# Fitting a Minibinder to Ribonuclease VapC

The surface this binder covers is mostly helical, with stretches of loop and a little strand. It mixes arginines and lysines with aromatic and aliphatic side chains. It belongs to ribonuclease VapC from Acidobacteriota, and the binder is a 67-residue, three-helix miniprotein. Structures and binding outcomes alike come from computation, with nothing measured.

Target sequence: MRAAARHAASTRRPRATLNPERRIMAIRVIDTDVWSYIYKSRDEGKLYQPHLFGNILVISFQTQAELIRWALSASWSPRRRQHLELRLGKYVVEYSSYALSLHWAEVMESARRNGRPIVAADAWIAATALYLGAPLITHNKTDFVGVDGLAVISEA

Starting binder: SAIKLHGKAFNKFLKKKGLDDKKLSKKEFMEVFIEFLDEFEKYLEKKGIDPDDFYDEFDKEIDELFF

Co-folded model of the target and the binder:
Amino acid sequence: MRAAARHAASTRRPRATLNPERRIMAIRVIDTDVWSYIYKSRDEGKLYQPHLFGNILVISFQTQAELIRWALSASWSPRRRQHLELRLGKYVVEYSSYALSLHWAEVMESARRNGRPIVAADAWIAATALYLGAPLITHNKTDFVGVDGLAVISEA
Amino acid sequence: SAIKLHGKAFNKFLKKKGLDDKKLSKKEFMEVFIEFLDEFEKYLEKKGIDPDDFYDEFDKEIDELFF
């Protein structure tokens, strides 16, 4: 029995139906604010559609925790809680690890040295983007200006 | 569409509250949005629309637009 044989059944290329150009999927890390604009149907959220559509969308475990805490603080019904869980399931969640913690520490020190301190919650989000080598999509780019090496996409 | 109805309703709610041009803290915005969600559910029910059916369509539209 070979693991390669099982992967052969699952390696069908994505359908490129009706599109003559092959789309290369990219990773995008989504800050909590952009997530909120999308699901609150804000016009600001629409500006992000070209950066998001067709890509692999990642949120930090920090963003996941913030959204769960929001639901708890607002005493959401079981129905609203279920909807949140389904929505979160559309994203890849990056959980903590030693490697991510190292990036977090580097972010915090970089921001401090640059005179633009960053709050710990935002540092986890920045660390996720740096760890994955992916741009961070945020509507509050000034929160991240002290972070060396961070690529930021913002429509603010 | 469900996204458009939801968004227009929220903007109208903000205008009714005098908040459409205010800078709100994260906490304040959360409280306002929760109040809106409660009122919007009542609106849907008054129109004979099951809120679960509405939000199933809403999430489908979000998936098509962003995913």
């Amino acid at each position: 029995m070979r693991a390669a044989a099982r992967h052969a059944a699952s390696t069908r290329r994505p359908r490129a139906t009706l599109n003559p150009e092959r789309r290369i999927m990219a990773i995008r890390v989504i800050d909590t604010d952009v997530w909120s604009y999308i699901y609150k149907s804000r016009d600001e959220g629409k500006l992000y559609q070209p950066h998001l559509f067709g890509n692999i969308l990642v949120i930090s475990f920090q963003t996941q925790a913030e959204l769960i805490r929001w639901a708890l603080s607002a005493s959401w019904s079981p129905r609203r809680r279920q909807h949140l869980e389904l929505r979160l399931g559309k994203y890849v969640v990056e959980y903590s690890s030693y490697a991510l913690s190292l990036h977090w520490a580097e972010v915090m020190e970089s921001a401090r040295r640059n005179g633009r301190p960053i709050v710990a919650a935002d540092a986890w989000i920045a660390a996720t983007a740096l760890y994955l080598g992916a741009p961070l999509i945020t509507h509050n780019k000034t929160d991240f200006v002290g972070v060396d090496g961070l690529a930021v996409i913002s429509e603010a | 569409s469900a996204i458009k109805l939801h968004g227009k309703a929220f903007n109208k709610f903000l205008k009714k509250k005098g908040l459409d041009d205010k800078k709100l803290s994260k906490k304040e915005f959360m409280e306002v949005f929760i109040e809106f969600l409660d009122e919007f559910e009542k609106y849907l029910e008054k129109k004979g629309i099951d809120p679960d059916d509405f939000y199933d369509e809403f999430d489908k539209e979000i998936d098509e637009l962003f995913f």

Each round mutates the running best, initially the starting binder, and is compared with it. All mutations are in the binder.

## Round 1: F67M

Q: The binder's last residue, Phe67, rests on target Leu57, Lys90 and Tyr91. Up, down or flat: how does F67M affect predicted binding?

A: Down, sharply, and no reliable complex emerges. Methionine is hydrophobic, but probably cannot replace a broad, rigid ring. Phe67 stays.

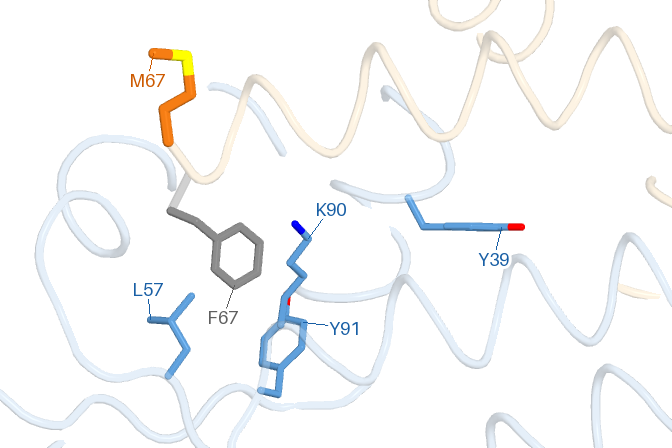
F67M beside target Tyr39, Leu57, Lys90 and Tyr91, with the old side chain gray, the new one orange and target residues blue. Each close-up shows one of several predicted models, with close polar atoms joined by dashes; only those that persist from model to model count as bonds in the text.

## Round 2: H6A and E64L

Q: Binder His6 lies against target Lys40 and hydrogen-bonds to Ser41, while binder Glu64 grazes target Phe53. Is predicted binding better or worse with H6A and E64L?

A: Much worse, and the binder's placement becomes uncertain. Alanine cannot make histidine's hydrogen bond, though either mutation could be responsible. Both are dropped.

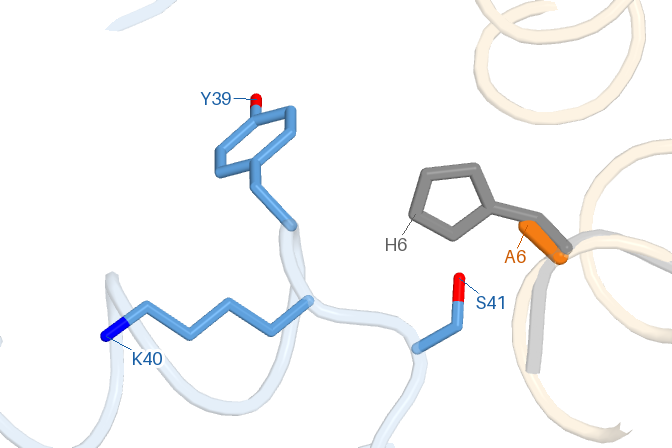
H6A, overlaid on the earlier pose, near target Tyr39, Lys40 and Ser41.

## Round 3: M30K and Y55D

Q: Binder Met30 leans on target Trp70, and binder Tyr55 brushes target His83 and Arg87. Do M30K and Y55D push predicted affinity up or down?

A: Far down, with no dependable docking. Both put charge where there was none, perhaps costing hydrophobic packing, but their effects cannot be separated. Neither is kept.

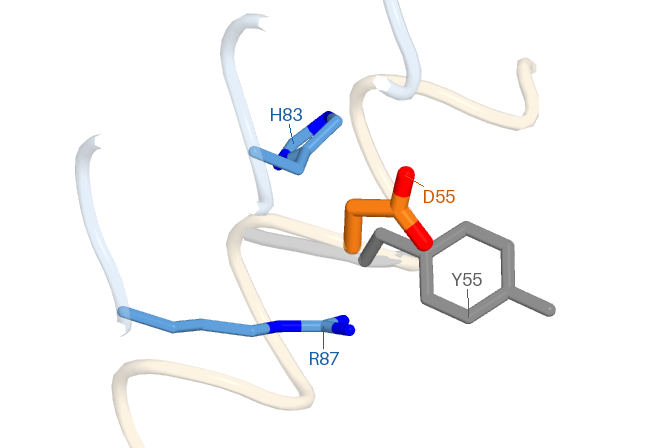
Y55D, overlaid on the earlier pose, near target His83 and Arg87.

## Round 4: K26R and F67I

Q: Binder Lys26 just reaches target Glu66, and Phe67 sits against target Leu57, Lys90 and Tyr91. Do K26R and F67I weaken or strengthen the modelled grip?

A: They weaken it greatly, leaving no trustworthy pose. K26R preserves the charge, so round 1 makes the lost ring the likelier cause. Both are discarded.

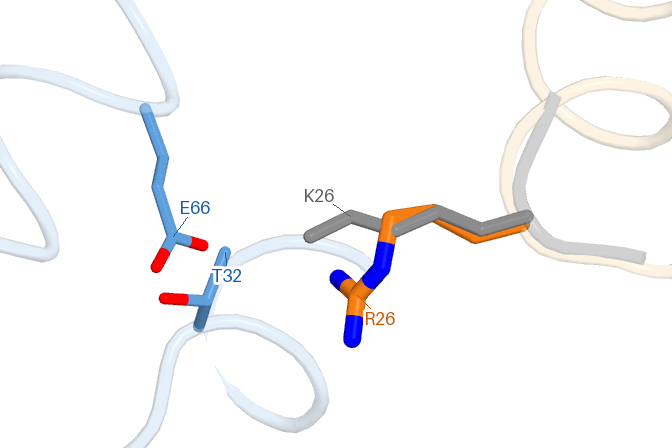
K26R, overlaid on the earlier pose, near target Thr32 and Glu66.

## Round 5: F29E

Q: Binder Phe29 packs against target Lys40. What does F29E do to predicted recognition of the target?

A: Recognition improves. Glu29 forms a salt bridge with Lys40, a plausible benefit on this basic surface. Other contacts shift too: binder Asp59 gains a hydrogen bond to target His83, while binder His6 loses its bond to target Ser41. This variant becomes the running best.

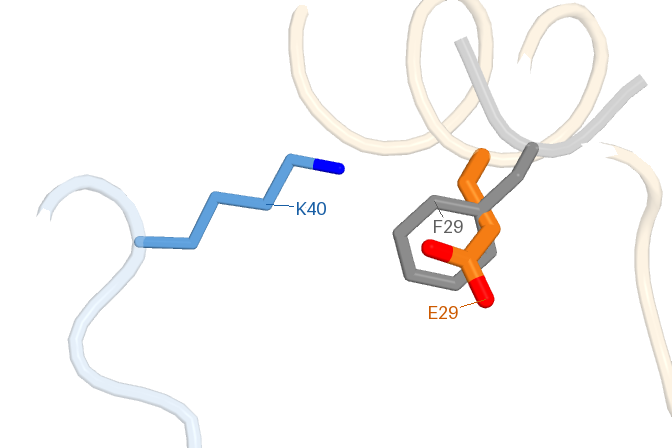
F29E beside target Lys40.

## Round 6: F67Q

Q: Binder Phe67 still covers target Leu57, Lys90 and Tyr91. Does F67Q send predicted binding up, down or nowhere?

A: Steeply down, without a credible complex. A polar amide presumably makes a poor partner for leucine, tyrosine and the hydrocarbon stem of lysine. Phe67 remains.

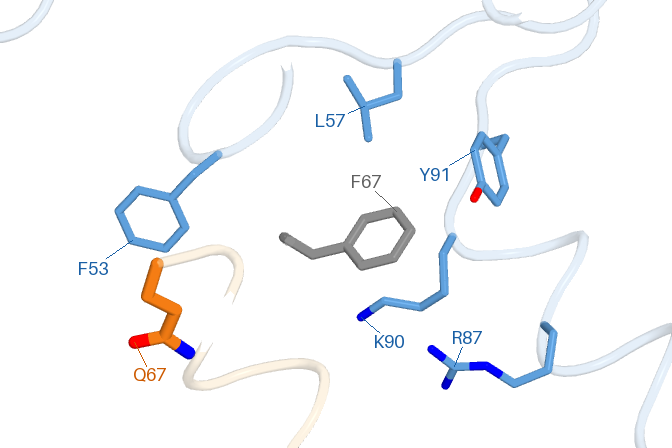
F67Q, overlaid on the earlier pose, near target Phe53, Leu57, Arg87, Lys90 and Tyr91.

## Round 7: I62L, L65E and F67E

Q: Binder Ile62 skims target Ile38, Ser41 and Arg87. Binder Leu65 meets target Gln49 through packing and a backbone hydrogen bond, and Phe67 occupies its usual patch. Do I62L, L65E and F67E make predicted binding better or worse?

A: Far worse, with no settled placement. Losing Phe67 may be explanation enough, so we learn little about the other two positions. None is retained.

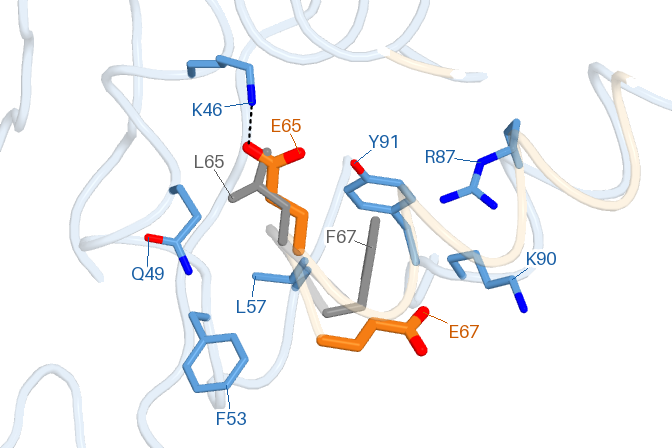
F67E and L65E with target Lys46, Gln49, Phe53, Leu57, Arg87, Lys90 and Tyr91.

## Round 8: E29L

Q: Binder Glu29 has a salt bridge to target Lys40. Which way would you expect E29L to move affinity?

A: Neither way, the prediction suggests. Leu29 hardly reaches Lys40, but binder His6 regains its bond to target Ser41, and binder Asn11 and Asp21 engage target Arg42. These may compensate, or round 5's gain may owe more to removing phenylalanine than to adding charge. Glu29 stays.

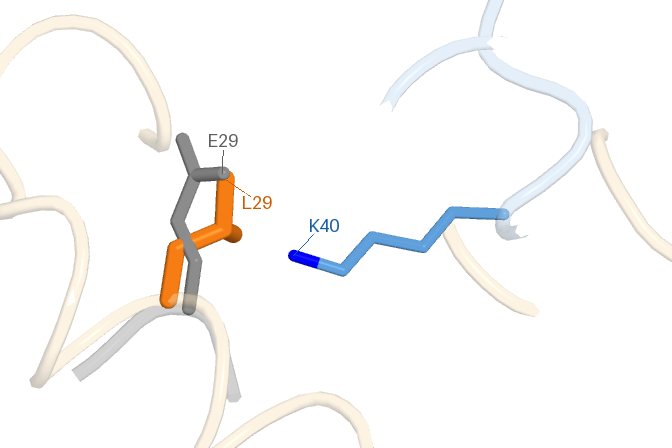
E29L beside target Lys40.

## Round 9: H6A and F58Y

Q: Binder His6 now only grazes target Lys40, while binder Phe58 rests on target Ser41. Do H6A and F58Y loosen or tighten the predicted grip?

A: They loosen it. Ala6 has no lasting contact, whereas Tyr58 hydrogen-bonds to target Ser41 and the backbones of Tyr39 and Ser41. The contacts do not readily explain the decline, and neither mutation is isolated. Both are dropped.

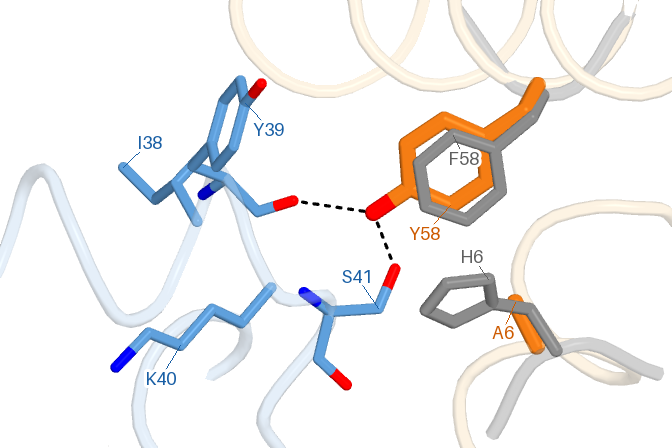
F58Y and H6A with target Ile38, Tyr39, Lys40 and Ser41.

## Round 10: D59Q and D63Q

Q: Binder Asp59 hydrogen-bonds to target His83 and pairs with Arg87. Binder Asp63 forms salt bridges with target Arg87 and Lys90. How do D59Q and D63Q affect modelled recognition?

A: Recognition suffers badly, and no convincing pose remains. Glutamine can hydrogen-bond, but it lacks the negative charge these basic residues probably favor. The aspartates stay.

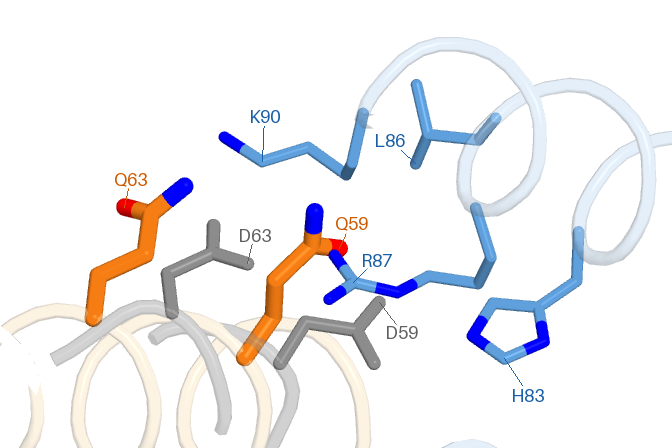
D59Q and D63Q, overlaid on the earlier pose, near target His83, Leu86, Arg87 and Lys90.

## Round 11: H6Q, M30F and F66Y

Q: Binder His6 brushes target Lys40, and binder Met30 lies on target Trp70. Binder Phe66 contacts target Ile38, Gly45, Lys46 and Gln49. With H6Q, M30F and F66Y, is predicted binding up, down or flat?

A: Up. Gln6 still only brushes Lys40, and Phe30 sets a ring against Trp70. Tyr66 keeps the old packing, adds target Leu52 and hydrogen-bonds to the backbones of Gly45 and Lys46. Either aromatic could be helping, but the credit is joint. All three enter the running best.

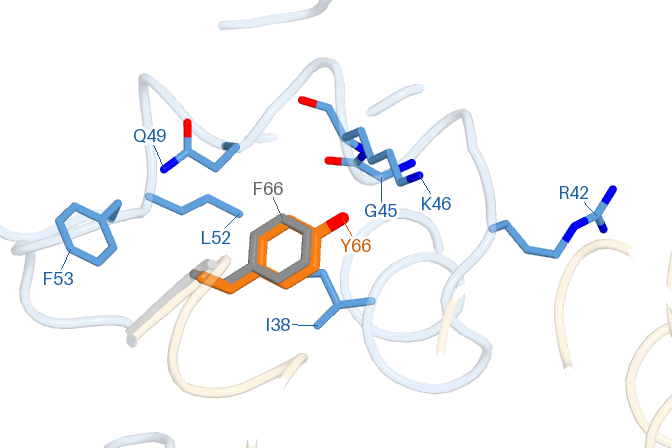
F66Y with target Ile38, Arg42, Gly45, Lys46, Gln49, Leu52 and Phe53.

## Round 12: F67V

Q: In this background, binder Phe67 again lies on target Leu57, Lys90 and Tyr91. Is F67V predicted to bind better or worse?

A: Much worse. Val67 makes only glancing contact with target Phe53, Gly54 and Leu57, and binder Asp63 loses its salt bridge to target Arg87. Valine seems too small to span the patch. Phe67 is kept.

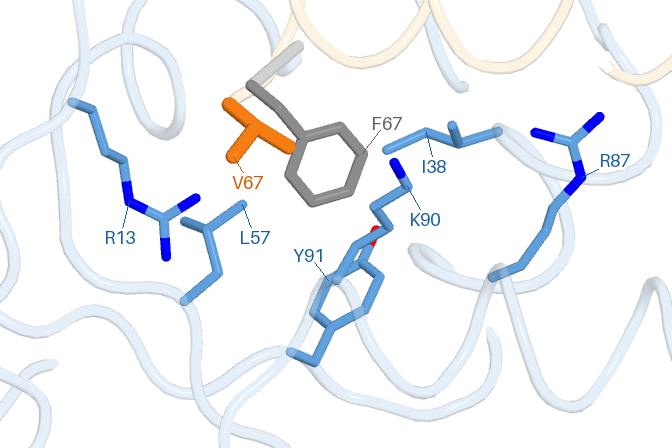
F67V with target Arg13, Ile38, Leu57, Arg87, Lys90 and Tyr91.

## Round 13: D59T

Q: Binder Asp59 packs against target His83 and Arg87, with a hydrogen bond to the first and a salt bridge to the second. Does D59T raise or lower computed affinity?

A: It lowers it greatly. Thr59 scarcely reaches Arg87, and binder Asp63 also loses its bridge to that arginine. As with round 10, the likely cause is a missing carboxylate. Asp59 stays.

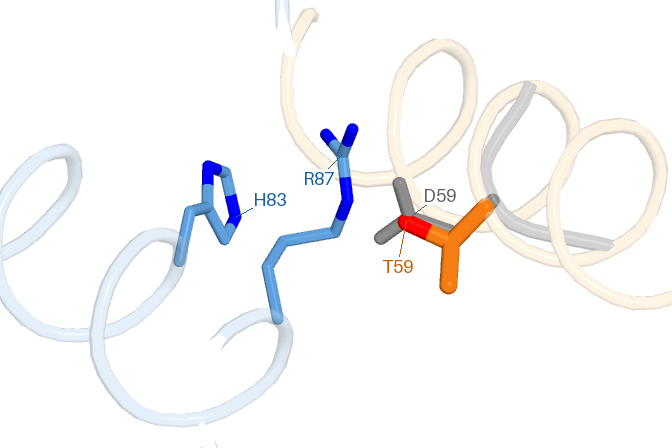
D59T beside target His83 and Arg87.

## Round 14: I34S and Y55L

Q: Binder Ile34 sits against target Trp76, and binder Tyr55 now grazes target Arg79. Do I34S and Y55L weaken or strengthen the modelled grip?

A: They strengthen it greatly. Ser34 still packs against Trp76 and adds a hydrogen bond, while Leu55 settles on target His83. Binder Gln6 also gains hydrogen bonds to target Ser41 and the Tyr39 backbone. Smaller side chains may let the helices seat better, though neither mutation is tested alone. Both join the running best.

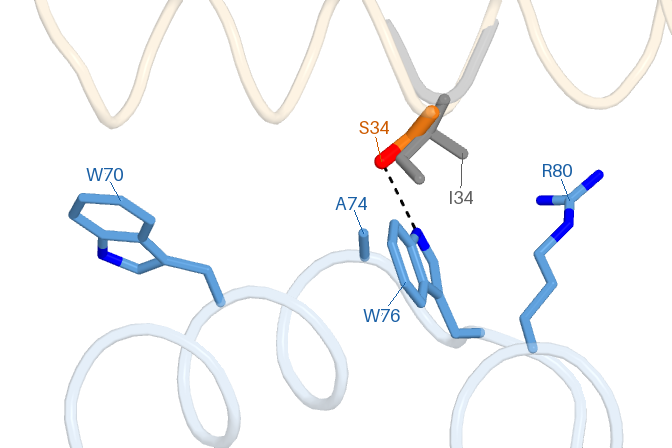
I34S with target Trp70, Ala74, Trp76 and Arg80.

## Round 15: E41M, D52F and D63G

Q: Three binder acids form salt bridges: Glu41 with target Arg80, Asp52 with Arg79, and Asp63 with Arg87 and Lys90. What do E41M, D52F and D63G do to predicted recognition?

A: Recognition suffers. Met41 lies against Arg80, Phe52 covers Arg79, Arg80 and His83, and Gly63 makes no persistent contact. The new packing apparently cannot repay the lost charge pairs, and glycine may also loosen the helix. None is carried forward.

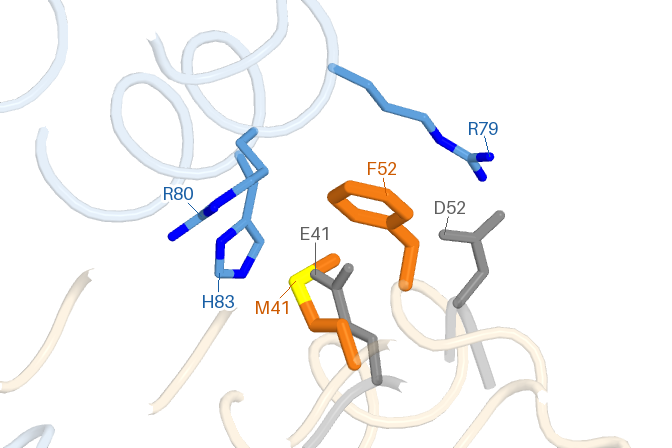
D52F and E41M with target Arg79, Arg80 and His83.

## Round 16: L65K

Q: Binder Leu65 touches target Gln49 and hydrogen-bonds to it through the backbone. Up, down or flat: what is predicted for L65K?

A: Flat. Lys65 keeps both interactions, probably because the backbone bond needs no particular side chain and lysine's stem can pack much as leucine does. Leu65 stays.

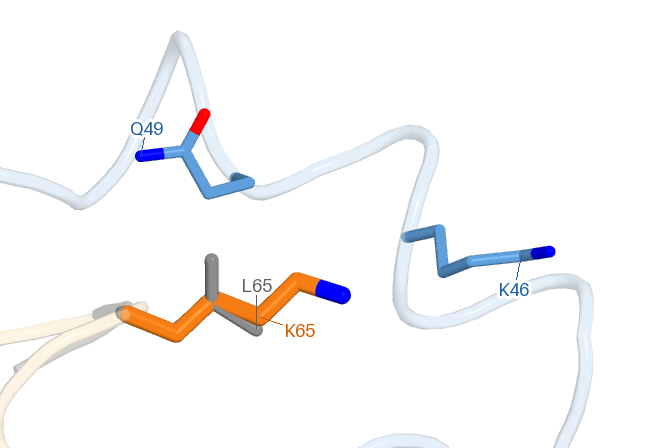
L65K beside target Lys46 and Gln49.

## What this target wants

The best design overall comes from round 14. It carries H6Q, F29E, M30F, I34S, Y55L and F66Y, has a confidently modelled interface and is predicted to bind far better than the start.

Final binder: SAIKLQGKAFNKFLKKKGLDDKKLSKKEEFEVFSEFLDEFEKYLEKKGIDPDDFLDEFDKEIDELYF

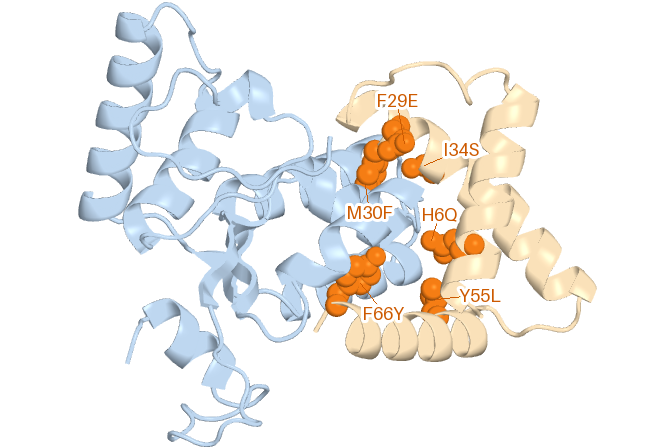
The final complex, with the target pale blue, the binder pale orange and side chains that differ from the start as orange spheres.

The predictions most clearly favor binder Phe67 against target Leu57, Lys90 and Tyr91, and binder Asp59 facing target His83 and Arg87. They also favor acids at binder positions 41, 52 and 63 opposite target Arg80, Arg79 and the Arg87/Lys90 pair, although these are tested only in combinations.

Other preferences also come from grouped mutations. They point to binder Phe30 on target Trp70, a small polar Ser34 at Trp76, Leu55 on His83, Gln6 near Ser41, and Tyr66 packing on Ile38 while bonding to the Gly45 backbone. There is some freedom at binder position 29, where glutamate and leucine fare alike, and at 65, where leucine and lysine do.

Above all, the predictions favor avoiding a non-aromatic residue at binder position 67 and any loss of charge opposite target Arg87.